Biochemist: The target is a pyrin domain-containing protein from Pelobates: MARTTRGLILSALEDLLEVDFRRFKNHLNDATIITGFGPIPRGRLENADRMDTANIVYNHFSERNSLIATIITLEAIDQRSLADRLRNEIPANYQADLR

The starting minibinder is: SSKLKLSAEERERLLREFNEFAREVNREFDALFDRAKAKGNPDKYKFVAELLIEVQKILQEVLEEIEAAQ

Predicted structure:
């Protein structure tokens, strides 16, 4: 049962409370999450909903790195349960990449 | 937490060198992921991903120390 990278990111963001989703977006804007990729500019995130944000992250960090960046950001905002769920989905994400 | 002191020129140079190193780290991890996929080993793929997460946290700590230096 394969899961796409963008689908995994969106599913995690849909499970965030609104205040935590704002913290997620703020962290993406304020920090270098993966060195070599800059912070995502505030203008792209300000009015982005969860689907928009998943697409922005997916496109900003390359496919594999976008999942990693999401996990790191969730941990940075104290969403460890969601981050751990995504870590456990990595084998399913691997299967989506096979074909 | 250490307090590193650098001139503005030293800080700029270290940031450039650090970013080049980080890009090389990213390329090496892409190769590790590709090898894990070629072996058909989802557990190895997950291990590489978790290692990358920890490496990026360390790189971010180093970056923060360089940026805070003055």
């Amino acid at each position: 049962m394969a899961r796409t990278t963008r689908g995994l990111i969106l599913s995690a963001l849909e499970d965030l409370l609104e205040v935590d989703f704002r913290r997620f977006k703020n962290h993406l804007n304020d920090a270098t999450i993966i060195t070599g990729f800059g912070p995502i500019p505030r203008g792209r995130l300000e009015n982005a909903d969860r689907m928009d944000t998943a697409n922005i992250v997916y496109n900003h960090f390359s496919e594999r790195n976008s999942l990693i960046a999401t996990i790191i950001t969730l941990e940075a905002i104290d969403q460890r349960s969601l981050a751990d769920r995504l870590r456990n989905e990595i084998p399913a994400n691997y299967q989506a990449d096979l074909r | 937490s250490s307090k590193l002191k650098l001139s503005a020129e030293e800080r700029e140079r270290l940031l450039r060198e650090f970013n080049e190193f980080a890009r090389e780290v990213n390329r090496e991890f892409d190769a590790l992921f590709d090898r894990a996929k070629a072996k058909g080993n989802p557990d190895k793929y997950k291990f590489v991903a978790e290692l990358l997460i920890e490496v990026q946290k360390i790189l971010q700590e180093v970056l923060e120390e360089i940026e805070a230096a003055q």

Structural biologist: All structures and binding effects here are computed, and only experiments could confirm them.

Biochemist: How does the binder fare with histidine in place of Asn41 and glutamate in place of Tyr45?

Structural biologist: It scores far below the parent, our starting design. Position 41 loses its backbone hydrogen bond to target Tyr94. Position 45 stops packing against target Arg64, Ile90 and Tyr94 and bonding to Asp97. A carboxylate probably suits that partly hydrophobic patch poorly, though either change could contribute.

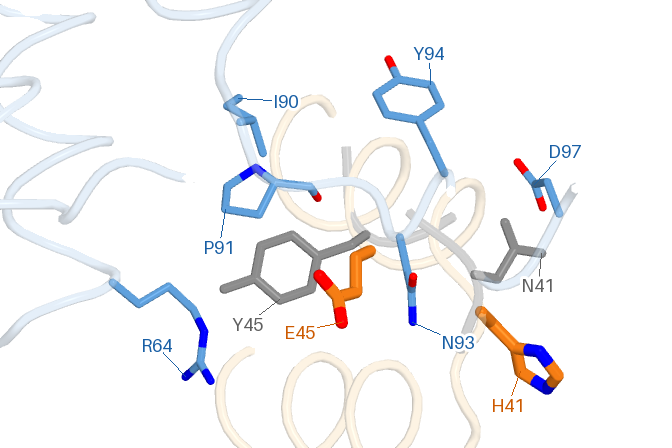
Glu45 and His41 with target Ile90, Tyr94 and Asp97, old side chains gray, new ones orange and target residues blue. Throughout, dashed lines are the polar contacts of just the one model drawn; the text goes by what most predictions agree on, which may be fewer bonds.

Biochemist: What about tyrosine in place of Ala22?

Structural biologist: That falls far below the parent. Tyrosine keeps alanine's contact with target Thr35, bonds to its backbone and reaches Gly36, but binder Leu63 leaves target Thr32. The bulky ring may disturb the fit.

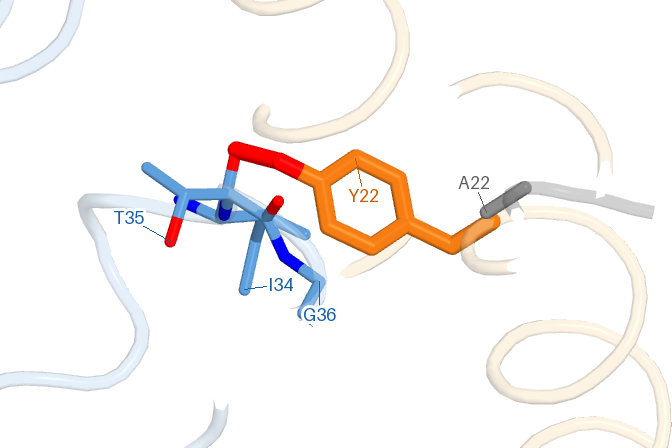
Tyrosine in place of Ala22, with target Thr35 and Gly36.

Biochemist: Phenylalanine in place of Asn41, with arginine in place of Lys46?

Structural biologist: This variant scores below the parent. Arginine retains the packing against target Ile90 and Pro91 and adds hydrogen bonds to Asn88 and the Arg87 backbone. Phenylalanine loses the backbone bond to target Tyr94, which may outweigh those gains.

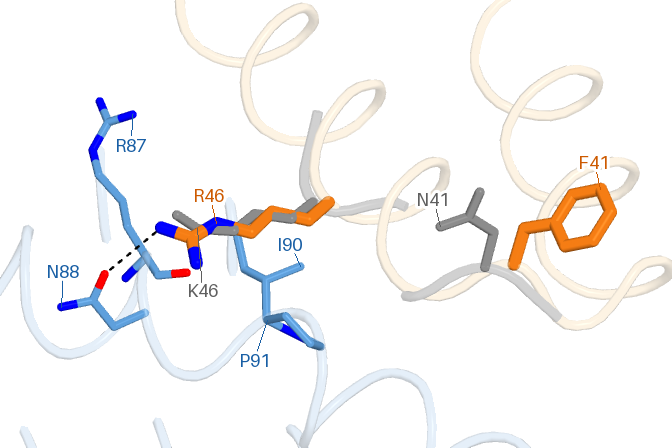
Arg46 and Phe41 as replacements, with target Arg87, Asn88 and Pro91.

Biochemist: And glutamine in place of Lys46, with arginine in place of Lys57?

Structural biologist: Also below the parent. Gln46 keeps its packing and bonds to target Arg87's backbone, but two salt bridges disappear: position 57 to target Glu75, and binder Glu54 to Arg87.

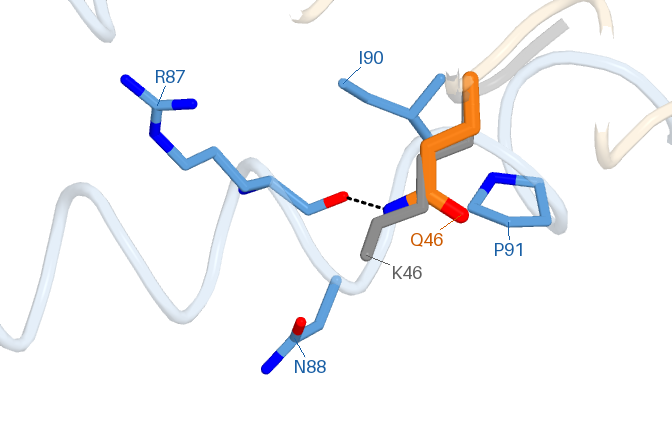
Glutamine in place of Lys46, with target Arg87, Ile90 and Pro91.

Biochemist: What happens with serine in place of both Ala22 and Asn41?

Structural biologist: The variant scores above the parent, so both changes carry forward. Ser22 still rests against target Thr35 and adds a hydrogen bond to it, while Ser41 preserves the backbone bond to target Tyr94. Binder Glu54 loses its salt bridge. A small hydroxyl plausibly fits at 22 where tyrosine is too large, but neither serine is tested alone.

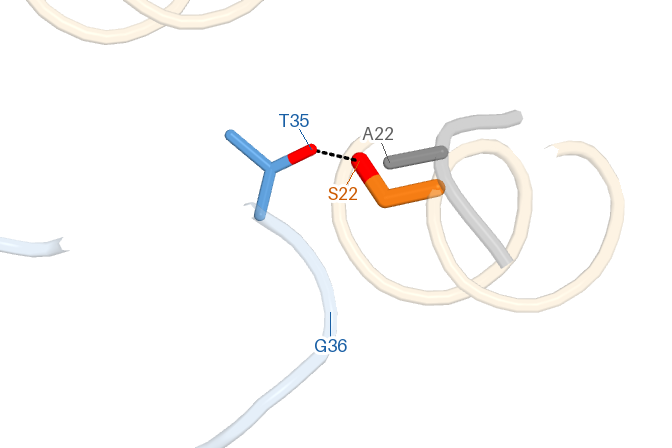
Serine in place of Ala22, with target Thr35 and Gly36.

Biochemist: Leucine in place of Asn19, and tyrosine in place of Glu54?

Structural biologist: They score below the new parent. Position 19 only grazes target Gly36 either way, and position 54 gives up a marginal contact with target Arg87. The contacts don't explain the drop.

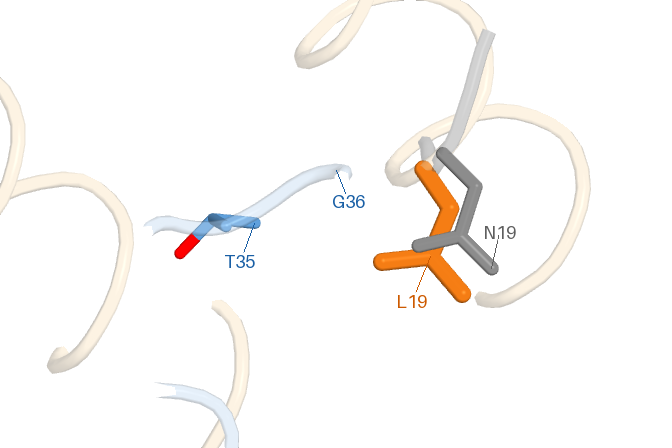
Leucine in place of Asn19, with target Thr35 and Gly36.

Biochemist: How about glutamate in place of Asp30?

Structural biologist: It comes out above the parent and is kept. In the parent, Asp30 has a backbone hydrogen bond with target Arg64. Glutamate forms a salt bridge with that arginine and a hydrogen bond to target Ser62, probably because its extra methylene extends the carboxylate's reach.

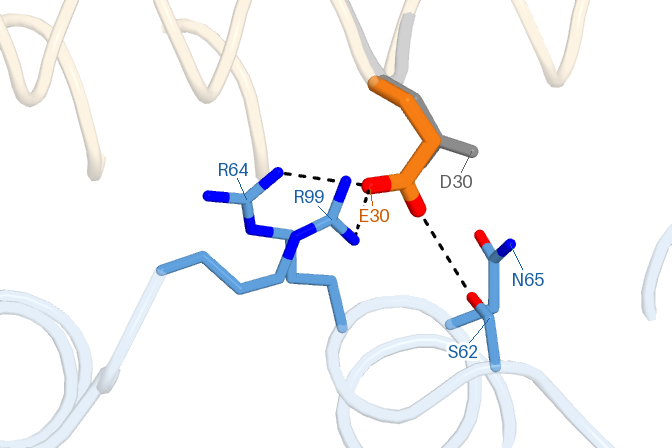
Glutamate in place of Asp30, with target Ser62 and Arg64.

Biochemist: Alanine in place of Lys37?

Structural biologist: That scores about level with the parent, and lysine stays. Packing against target Tyr94 and Asp97, plus a salt bridge and hydrogen bond to Asp97, gives way to a backbone bond with Tyr94. Those lysine contacts appear dispensable.

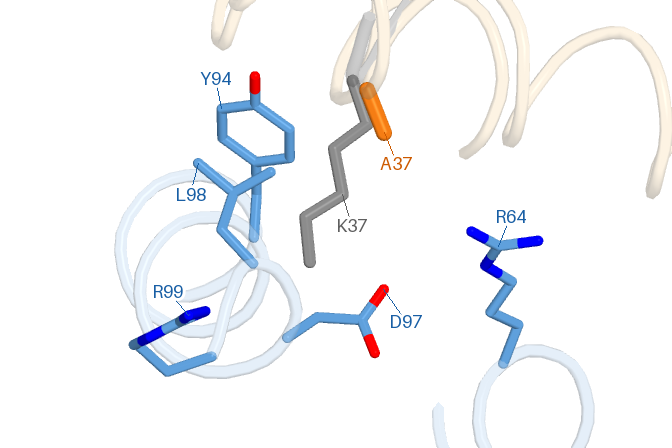
Alanine in place of Lys37, with target Tyr94 and Asp97.

Biochemist: What does glutamine in place of Lys46 do alone?

Structural biologist: It lands far below the parent. Packing against target Ile90 and Pro91 persists, but the hydrogen bond moves from Asn88 to the Arg87 backbone, and binder Gln60 loses its bond to target Thr32. Lysine's reach or charge may help seat the helix.

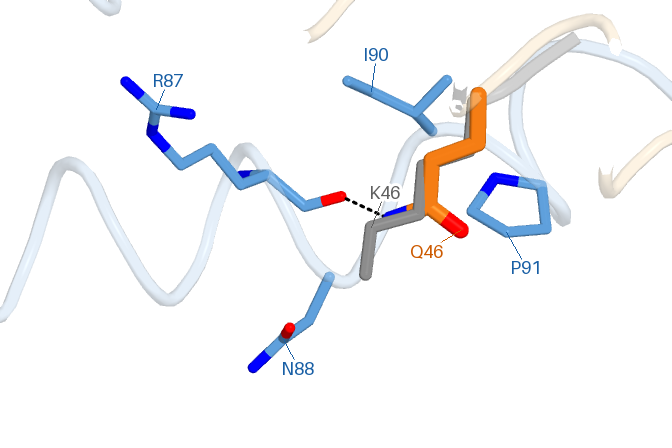
Glutamine in place of Lys46, with target Arg87 and Asn88.

Biochemist: Methionine in place of Leu52?

Structural biologist: It roughly ties with the parent, so leucine remains. Both touch target Ile68, and methionine also reaches Ile34, with no evident gain in predicted binding.

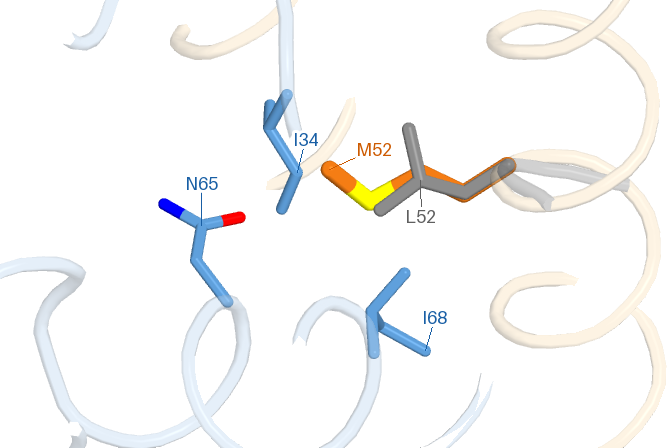
Methionine in place of Leu52, with target Ile34 and Ile68.

Biochemist: And leucine in place of Lys39, with tyrosine in place of Lys57?

Structural biologist: This variant scores above the parent and replaces it. In the parent, Lys57 sits near the like charge of target Arg87, whereas tyrosine lies against target Ile72 and hydrogen-bonds to Glu75. That seems the likelier source of the gain, since position 39 has no stable target contact before or after, but the changes aren't separated.

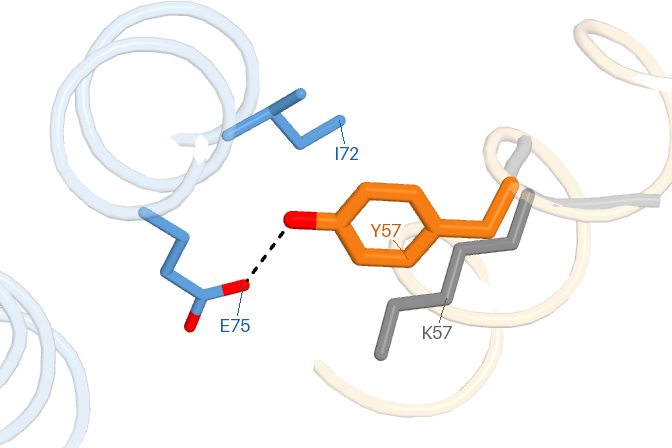
Tyrosine in place of Lys57, with target Ile72 and Glu75.

Biochemist: Asparagine in place of Tyr45, with arginine in place of Lys46?

Structural biologist: Together they score far below the parent. Asn45 still touches target Tyr94 but loses Ile90 and Asp97. Arg46 holds target Asn88 and Pro91 but also loses Ile90. Uncovering that hydrophobic side chain is probably costly.

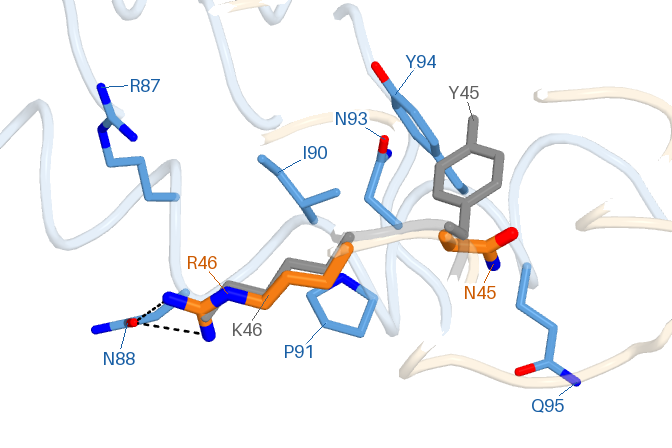
Asn45 and Arg46 as replacements, with target Asn88, Ile90 and Tyr94.

Biochemist: What about tyrosine in place of both Phe33 and Lys46?

Structural biologist: The result is far below the parent. Both positions keep their packing, but 46 loses the hydrogen bond to target Asn88. Binder Lys37 also stops packing against target Asp97 and sits near the positive Arg64. Either change could be responsible.

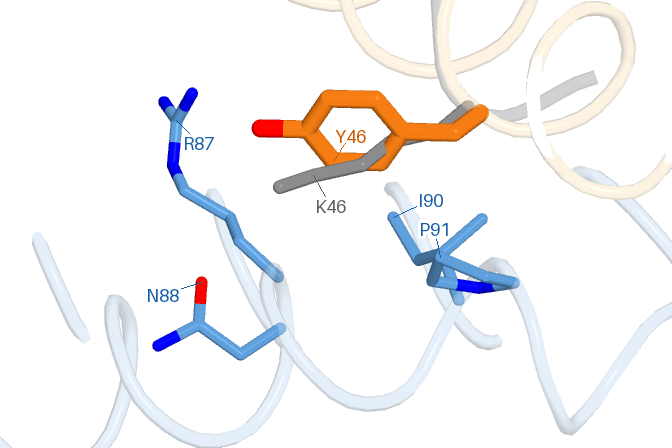
Tyrosine in place of Lys46, with target Asn88, Ile90 and Pro91.

Biochemist: Arginine in place of Glu30, and asparagine in place of Asp34?

Structural biologist: That pair drops far below the parent. Position 30 loses target Ser62 and Arg64, while 34 trades salt bridges with target Arg64 and Arg99 for a hydrogen bond to Arg64. This basic patch appears to need acidic partners.

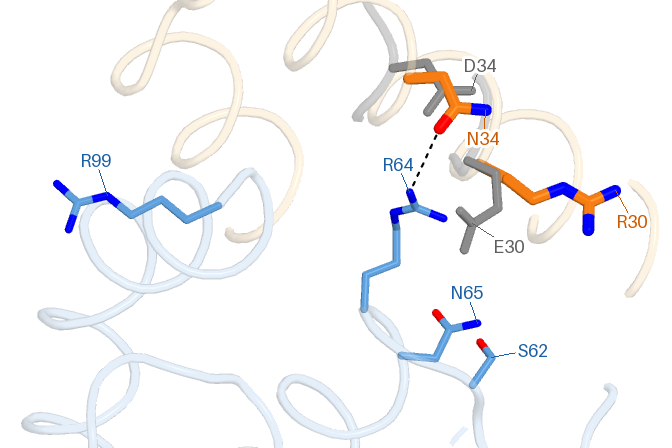
Arg30 and Asn34 as replacements, with target Ser62, Arg64 and Arg99.

Biochemist: Glutamine in place of Phe33, with glycine in place of Gln60?

Structural biologist: The variant scores far below the parent. Position 33 no longer packs against target Arg64, and glycine has no side chain to bond with the backbone of target Thr32 and Ile33. Binder Lys37 and Lys46 lose contacts too, suggesting a wider shift.

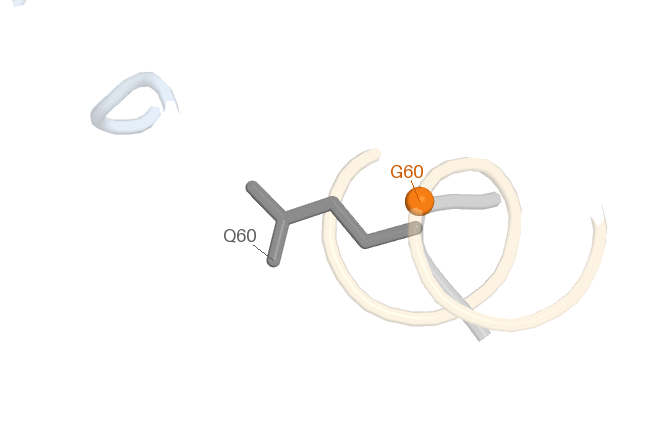
Glycine in place of Gln60, with the old binder overlaid on the new pose and no target residue near enough to draw.

Biochemist: Proline in place of Phe33, and phenylalanine in place of Tyr45?

Structural biologist: Far below the parent, with no reliable bound arrangement to compare against the old contacts. Proline may disrupt the first helix, and phenylalanine lacks the hydroxyl for bonding to target Asp97, but both explanations are conjecture.

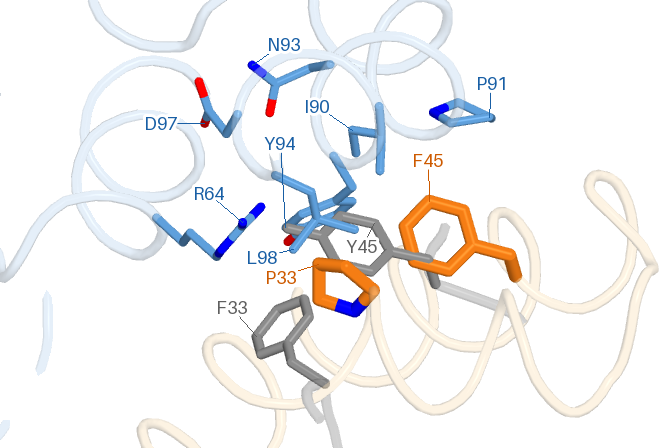
Pro33 and Phe45 as replacements, with target Arg64, Tyr94 and Asp97.

Biochemist: And glutamate in place of Gln60?

Structural biologist: It scores far below the parent. The hydrogen bonds to the backbone of target Thr32 and Ile33 vanish, leaving glancing contact with Thr32 and Thr35. Glutamine's amide can donate to backbone carbonyls and a carboxylate cannot, which likely explains the loss.

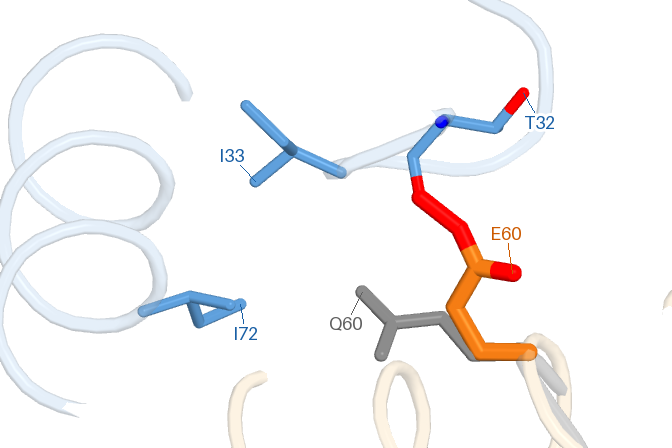
Glutamate in place of Gln60, with target Thr32 and Ile33.

Biochemist: Which design is best overall?

Structural biologist: The one carrying Ser22, Glu30, Leu39, Ser41 and Tyr57. It scores far above the start, with a confidently predicted interface: SSKLKLSAEERERLLREFNEFSREVNREFEALFDRAKALGSPDKYKFVAELLIEVQYILQEVLEEIEAAQ

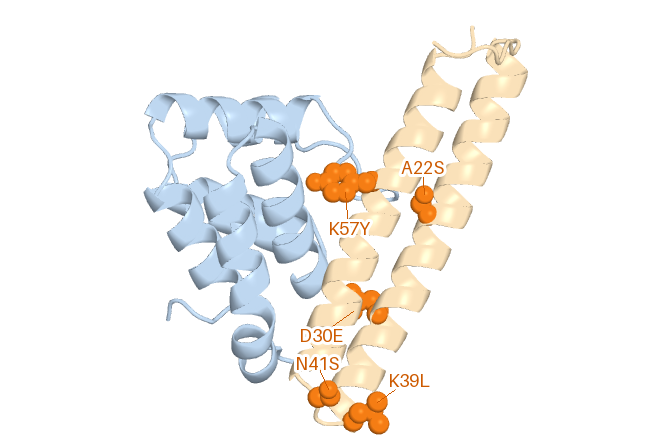
The final complex, target pale blue and binder pale orange, with changed side chains as orange spheres.

Biochemist: So what does this target want from a binder?

Structural biologist: On the binder's first helix, the predictions favor a small residue such as serine at 22 beside target Thr35, and Glu30, Phe33 and Asp34 around target Arg64. On the second, they favor Tyr45 and Lys46 covering target Ile90 while bonding to Asp97 and Asn88, tyrosine at 57 against target Ile72 and Glu75, and an amide donor at 60 for the target backbone. Hydrophobic residues at 52 and 53 cover target Ile68, though 53 is never varied.

The predictions argue against bulk at 22, glutamine at 46 and glutamate at 60. On the less direct evidence of paired changes, they also discourage removing the acids at 30 and 34 or the rings at 33 and 45.